# Editing a nanobody against a Geomicrobium nucleotidyl transferase domain protein

The target is a polymerase nucleotidyl transferase domain-containing protein from Geomicrobium sp. JCM 19037.

Target sequence: METLMEVAKAIADTYDTHLPYAELLLVGGSVARGRADEDSDLELNVLWKNPPSDDDRLKPIGVHKGTLLEFYPFEENEWSESYEINGLKIEMSHYLTEYAMQTIEDVLVQYDPAIDKQWLISSIQDGIALGNEEWFHHLQQRVMCYPEVEKRDDRPF

Starting nanobody, numbered sequentially rather than by an antibody scheme: QVQLQESGGGLVQAGGSLRLSCAASGSISSFYAIGWYRQAPGKEREFVAGILIYDVTAYADSVKGRFTISRDNAKNTVYLQMNSLKPEDTAVYYCAVLLDRRGAYSFRNADGYDYWGQGTQVTVSS

Every structure and binding effect described here is a computed prediction, not a measurement.

## Trial 1: Y32F/V56A

With Y32F/V56A, predicted affinity falls sharply from that of the starting design, which remains the baseline. Before the edits, the binder's Y32 in CDR1 rests against target L58, while V56 in CDR2 covers L58 and I61 on the same target helix.

The variant cannot be placed reliably on the target, so its contacts are unknown. Alanine may be too short to cover that hydrophobic patch, but the loss of the tyrosine hydroxyl could matter too.

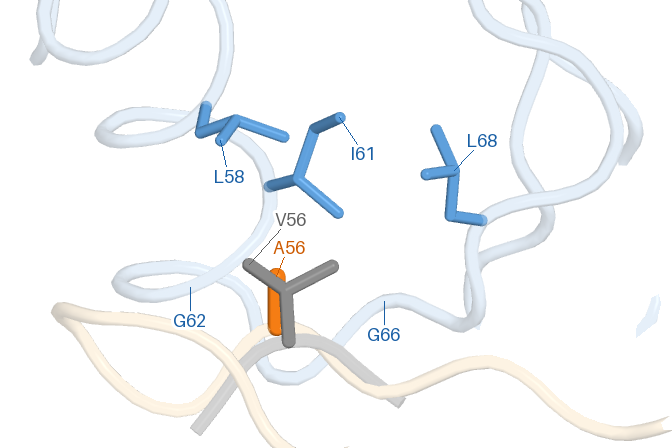
V56A beside target L58, I61 and L68, with the old side chain in gray, the new one in orange and target residues in blue. Only one of the repeated predictions is pictured each time, with dashes for its possible hydrogen bonds; the text counts only contacts that most of the models share.

## Trial 2: Y54G

Y54G causes a large fall in predicted affinity. In the baseline, this CDR2 tyrosine lies against target D55, L58 and K59 and hydrogen bonds to D55. With glycine, no dependable binding pose emerges.

Removing the side chain probably costs a broad contact with the helix, and glycine may also loosen the loop. The baseline keeps its tyrosine.

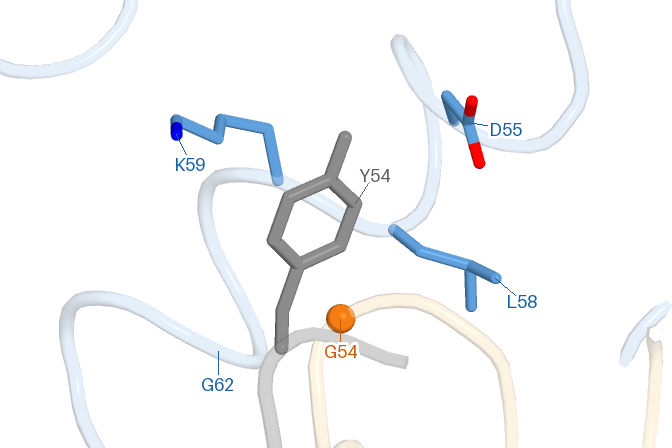
Y54G near target D55, L58, K59 and G62.

## Trial 3: Y54D/Y105I

After Y54D/Y105I, predicted affinity falls steeply, and both edits are dropped. They remove rings from separate parts of the interface: binder Y54 meets the target helix, while Y105 in CDR3 meets target F71 and P73.

The variant's position on the target is uncertain. Aspartate seems a poor neighbor for the target's acidic D55 and nonpolar L58, and isoleucine lacks a flat face to offer F71, but their effects cannot be separated here.

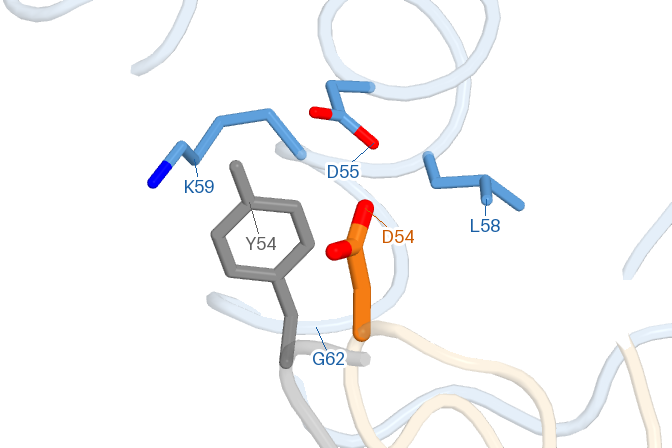
Y54D alongside target D55, L58 and K59.

## Trial 4: T57D/R108Y

T57D/R108Y leaves predicted affinity about level, so the baseline stands. In CDR2, the binder's new D57 keeps threonine's hydrogen bond to target T67 and its backbone pairing with target L68, and adds packing against T67. In CDR3, R108 hydrogen bonds to the backbone of target L69, whereas its replacement Y108 only grazes L68 and L69.

Both edits may be tolerated along this target strand, or a gain at one position may offset a loss at the other.

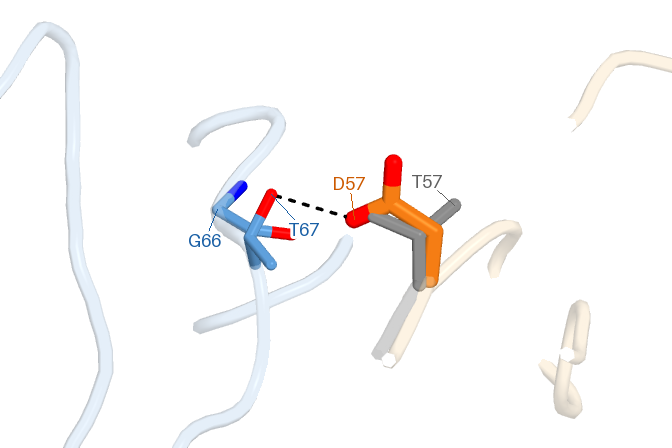
T57D next to target G66 and T67.

## Trial 5: A104R/Y105H

The neighboring CDR3 edits A104R/Y105H make predicted affinity fall far below the baseline. The binder's small A104 fits against target D54 and F71, with Y105 alongside on F71 and P73.

The variant yields no trustworthy pose. Arginine could in principle pair with target D54, but it may be too bulky here, and histidine offers a smaller, more polar ring than tyrosine. Neither edit is kept.

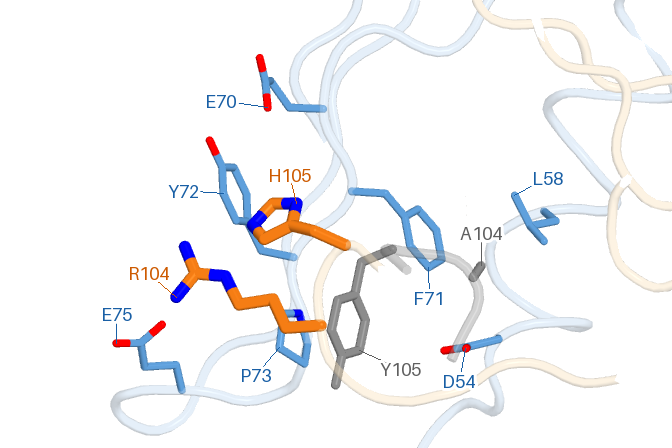
A104R/Y105H laid onto the baseline's pose, near target D54, F71 and P73.

## Trial 6: V56T/A58G

For V56T/A58G, the fall in predicted affinity is large, and the baseline is unchanged. Binder V56 sits on target L58 and I61, while binder A58 only brushes target T67 and L68. The edited complex is too uncertain to read contacts from.

Threonine has roughly valine's shape but brings a hydroxyl to a nonpolar patch, and glycine may make CDR2 more flexible. Either could account for the result.

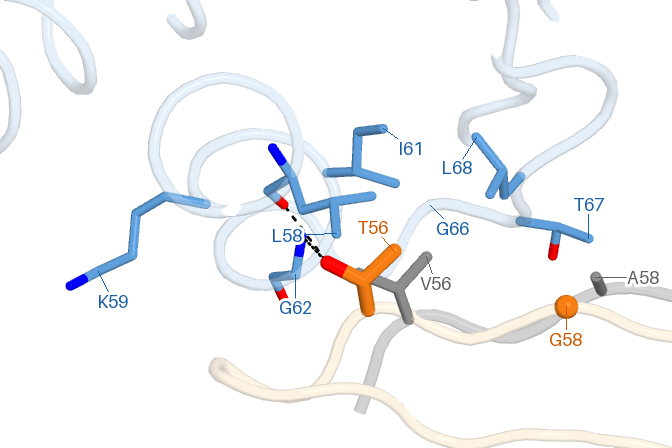
V56T/A58G with target L58, I61, T67 and L68.

## Trial 7: Y54F/Y59F

With Y54F/Y59F, predicted affinity rises, and the variant becomes the baseline. Each edit removes a hydroxyl from a CDR2 ring. Binder F54 still lies against target D55, L58 and K59, though the hydrogen bond to D55 is gone, and binder F59 still touches target T67.

That hydrogen bond therefore looks dispensable, suggesting that the ring is what counts at binder position 54. The contacts do not explain the gain itself, which cannot be assigned to either edit alone.

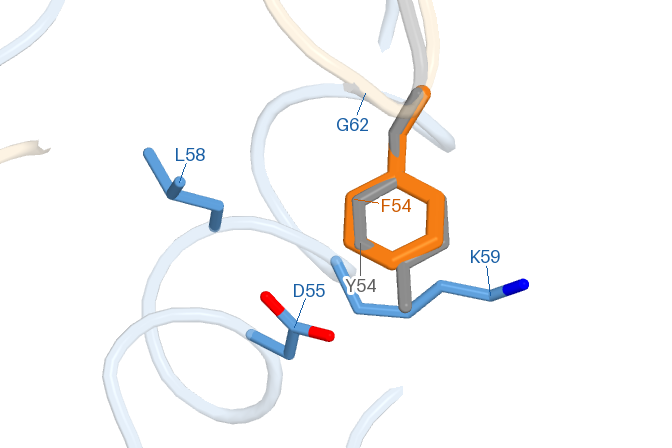
Y54F against target D55, L58 and K59.

## Trial 8: I53Y/R102K

I53Y/R102K brings a steep fall in predicted affinity and is discarded. In the baseline, I53 of CDR2 contacts target D55 and L58, while R102 of CDR3 hardly reaches target D54.

No clear binding arrangement is found for the variant. Tyrosine might crowd the space between CDR2 and the helix, although the milder change from arginine to lysine cannot be ruled out as a cause.

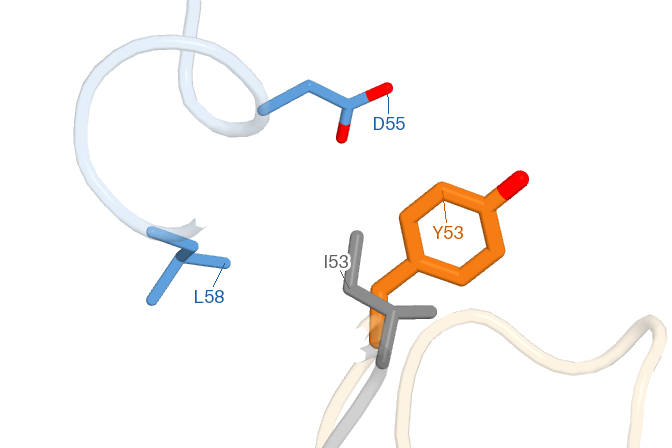
I53Y beside target D55 and L58.

## Trial 9: F54L

The single edit F54L makes predicted affinity fall sharply. The binder's leucine reaches the same target residues as phenylalanine: D55, L58 and K59. Elsewhere in CDR2, V56 gains contact with target L68, but T57 loses its hydrogen bond to target T67, and F59 no longer rests on T67.

Hydrophobicity alone is apparently not enough. A flat ring may fit the helix better and help position the rest of the loop. F54 stays in the baseline.

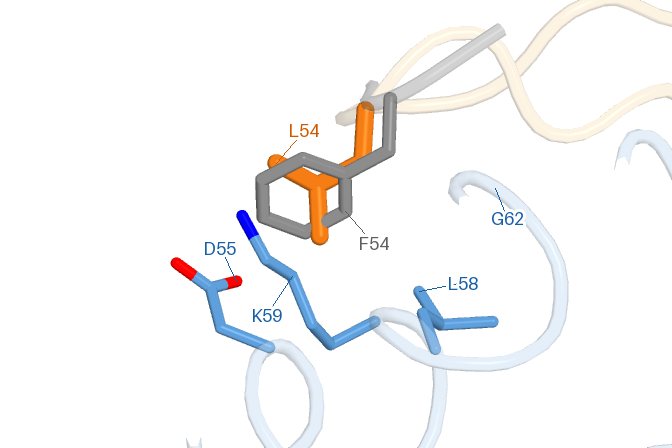
F54L near target D55, L58, K59 and G62.

## Trial 10: I28T/R108F

After I28T/R108F, predicted affinity rises, and both edits join the baseline. Binder position 28 in CDR1 makes no lasting target contact before or after. In CDR3, F108 trades arginine's hydrogen bond to the target L69 backbone for packing against target L68, while neighboring binder F107 loses its own contact with L68.

A nonpolar ring plausibly suits this leucine-bearing strand. R108F is the more obvious explanation, but an indirect effect of I28T remains possible.

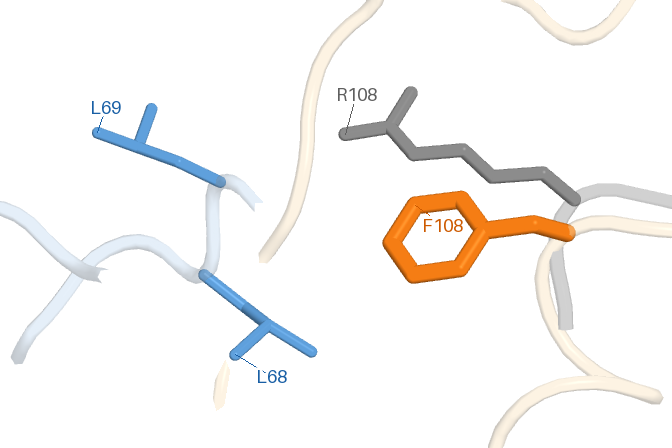
R108F next to target L68 and L69.

## Trial 11: Y105I/F108D

Y105I/F108D leads to a fall in predicted affinity, leaving the baseline as it is. Binder Y105 spans target F71, Y72 and P73, whereas isoleucine reaches only F71. Binder D108 gives up phenylalanine's contact with target L68 and finds no stable partner. In CDR2, L52 also loses contact with target L58.

Both edits shrink CDR3's coverage of a largely nonpolar surface, which probably explains the result, though their shares are unknown.

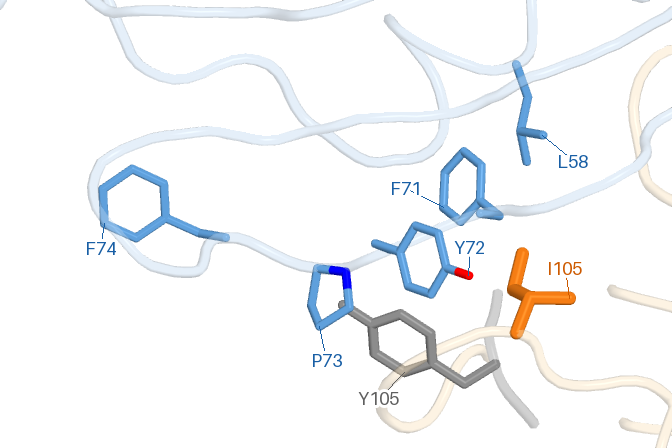
Y105I alongside target F71, Y72 and P73.

## Trial 12: G103R

With G103R, predicted affinity rises, giving a new baseline. The CDR3 glycine has no persistent target contact, and arginine only skims target D54. More changes elsewhere: binder Y32 gains packing against target L58, binder A58 against target L68, and binder F108 against target L69. Binder T57 loses its hydrogen bond to target T67.

A positive charge may suit the area around the target's acidic D54, although no salt bridge to it appears. Replacing glycine could also steady the loop and let the wider interface settle.

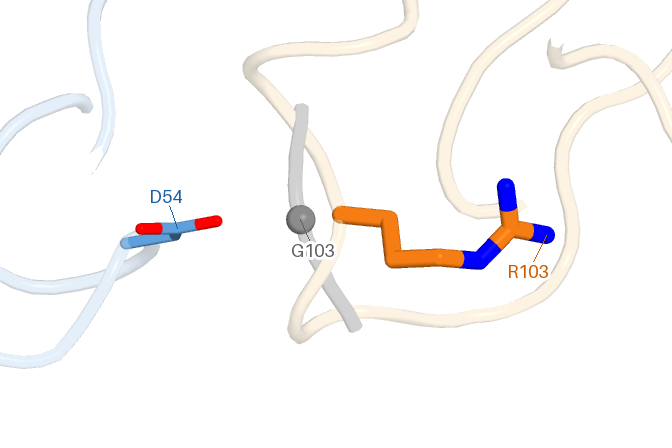
G103R near target D54.

## Trial 13: F54Q

F54Q produces a large fall in predicted affinity and is not carried forward. Glutamine still touches target L58 and K59, but not D55. Binder I53 picks up contacts with target D55 and L58, yet binder Y32 loses both its hydrogen bond to D55 and its packing on L58. Binder Y105 also parts from target F71.

A flexible, polar side chain seems unable to stand in for the ring, with effects that spread to CDR1 and CDR3.

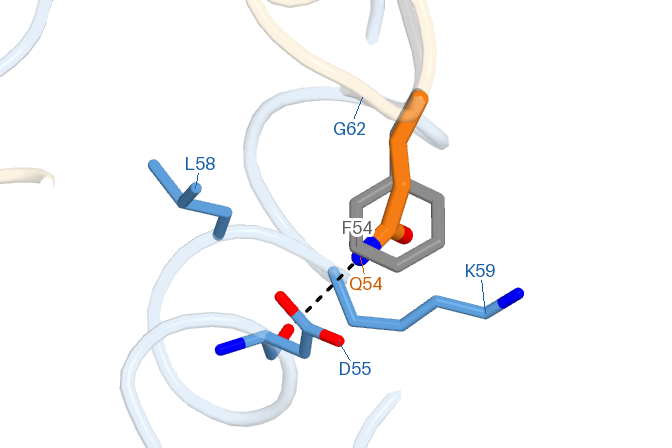
F54Q beside target D55, L58 and K59.

## Trial 14: L52V/T57A

Under the CDR2 edits L52V/T57A, predicted affinity falls, so the baseline holds. Binder L52 bridges target L58 on the helix and L68 on the strand, while the shorter valine reaches only L58. Binder A57 preserves the backbone hydrogen bond with target L68, which needs no particular side chain. Farther away, binder Y105 loses contact with target F71.

The lost bridge is a plausible cause, but threonine may also support the strand's shape better than alanine does.

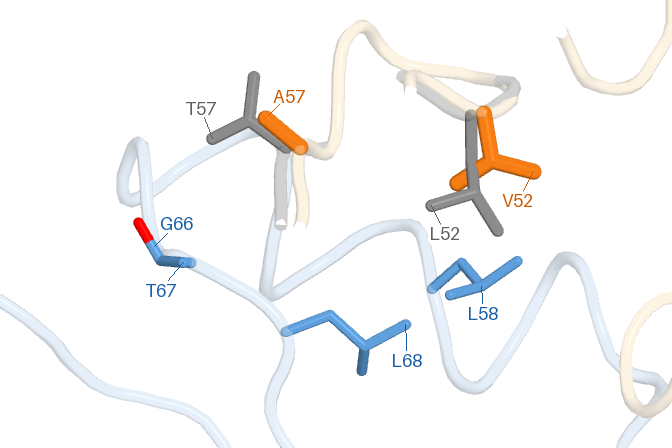
L52V/T57A with target L58, T67 and L68.

## Trial 15: F54G

With F54G, predicted affinity falls steeply, and the edit is rejected. The binder's packing against target D55, L58 and K59 disappears at this position, leaving only a faint contact with target G62. As with Y54G, the likely cost is the missing ring on the helix.

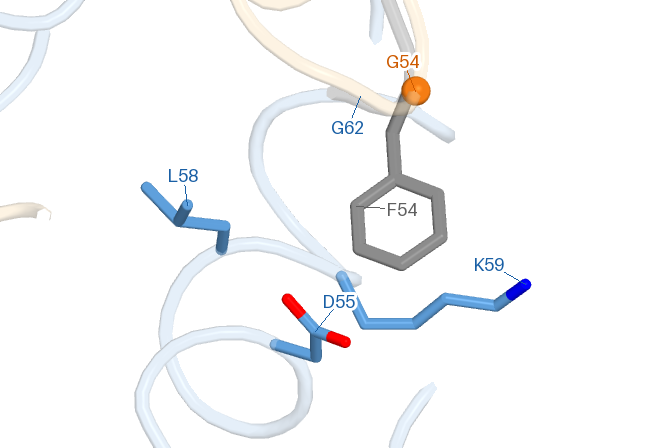
F54G near target D55, L58, K59 and G62.

## The best design and what this target favors

The best design comes from trial 12 and carries I28T/Y54F/Y59F/G103R/R108F. Its predicted affinity is far above that of the starting nanobody, and its interface is modelled with confidence.

Final sequence: QVQLQESGGGLVQAGGSLRLSCAASGSTSSFYAIGWYRQAPGKEREFVAGILIFDVTAFADSVKGRFTISRDNAKNTVYLQMNSLKPEDTAVYYCAVLLDRRRAYSFFNADGYDYWGQGTQVTVSS

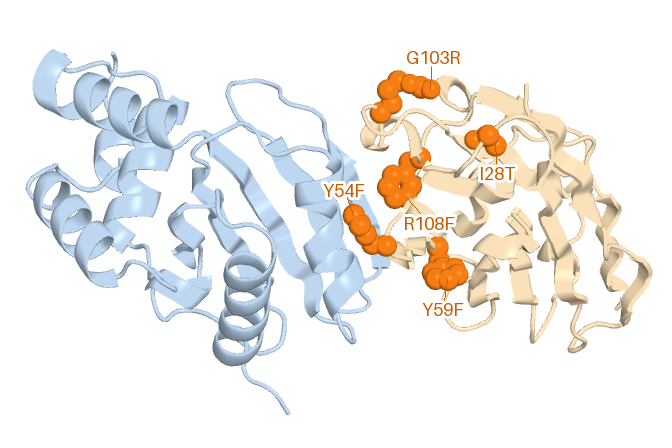
The whole final complex, with the target in pale blue, the binder in pale orange and side chains that differ from the start as orange spheres.

The predictions most clearly favor an aromatic ring at binder position 54, lying against target D55, L58 and K59. Phenylalanine serves without a hydroxyl, while leucine, glutamine and glycine each cost a great deal of predicted affinity. Around it, the binder's hydrophobic L52 links target L58 to L68, and V56 covers target L58 and I61. Target D55 takes a hydrogen bond from binder Y32 and a salt bridge from binder R101.

Along the target strand, the favored design pairs the backbone of binder T57 with L68 and rests binder A58 against that same leucine. CDR3 supplies rings, with F108 on target L68, L69 and E70, and Y105 on target F71 and P73. The binder's small A104 fits against target D54 and F71 and hydrogen bonds to D54 through its backbone. Next to it, arginine is favored over glycine at position 103, despite little direct contact.

Above all, the predictions argue against losing the ring at binder position 54. More tentatively, since the evidence comes from paired edits, they disfavor shortening L52, making V56 smaller or polar, adding bulk at I53 or A104, and replacing the binder's rings at 105 and 108 with smaller or charged side chains.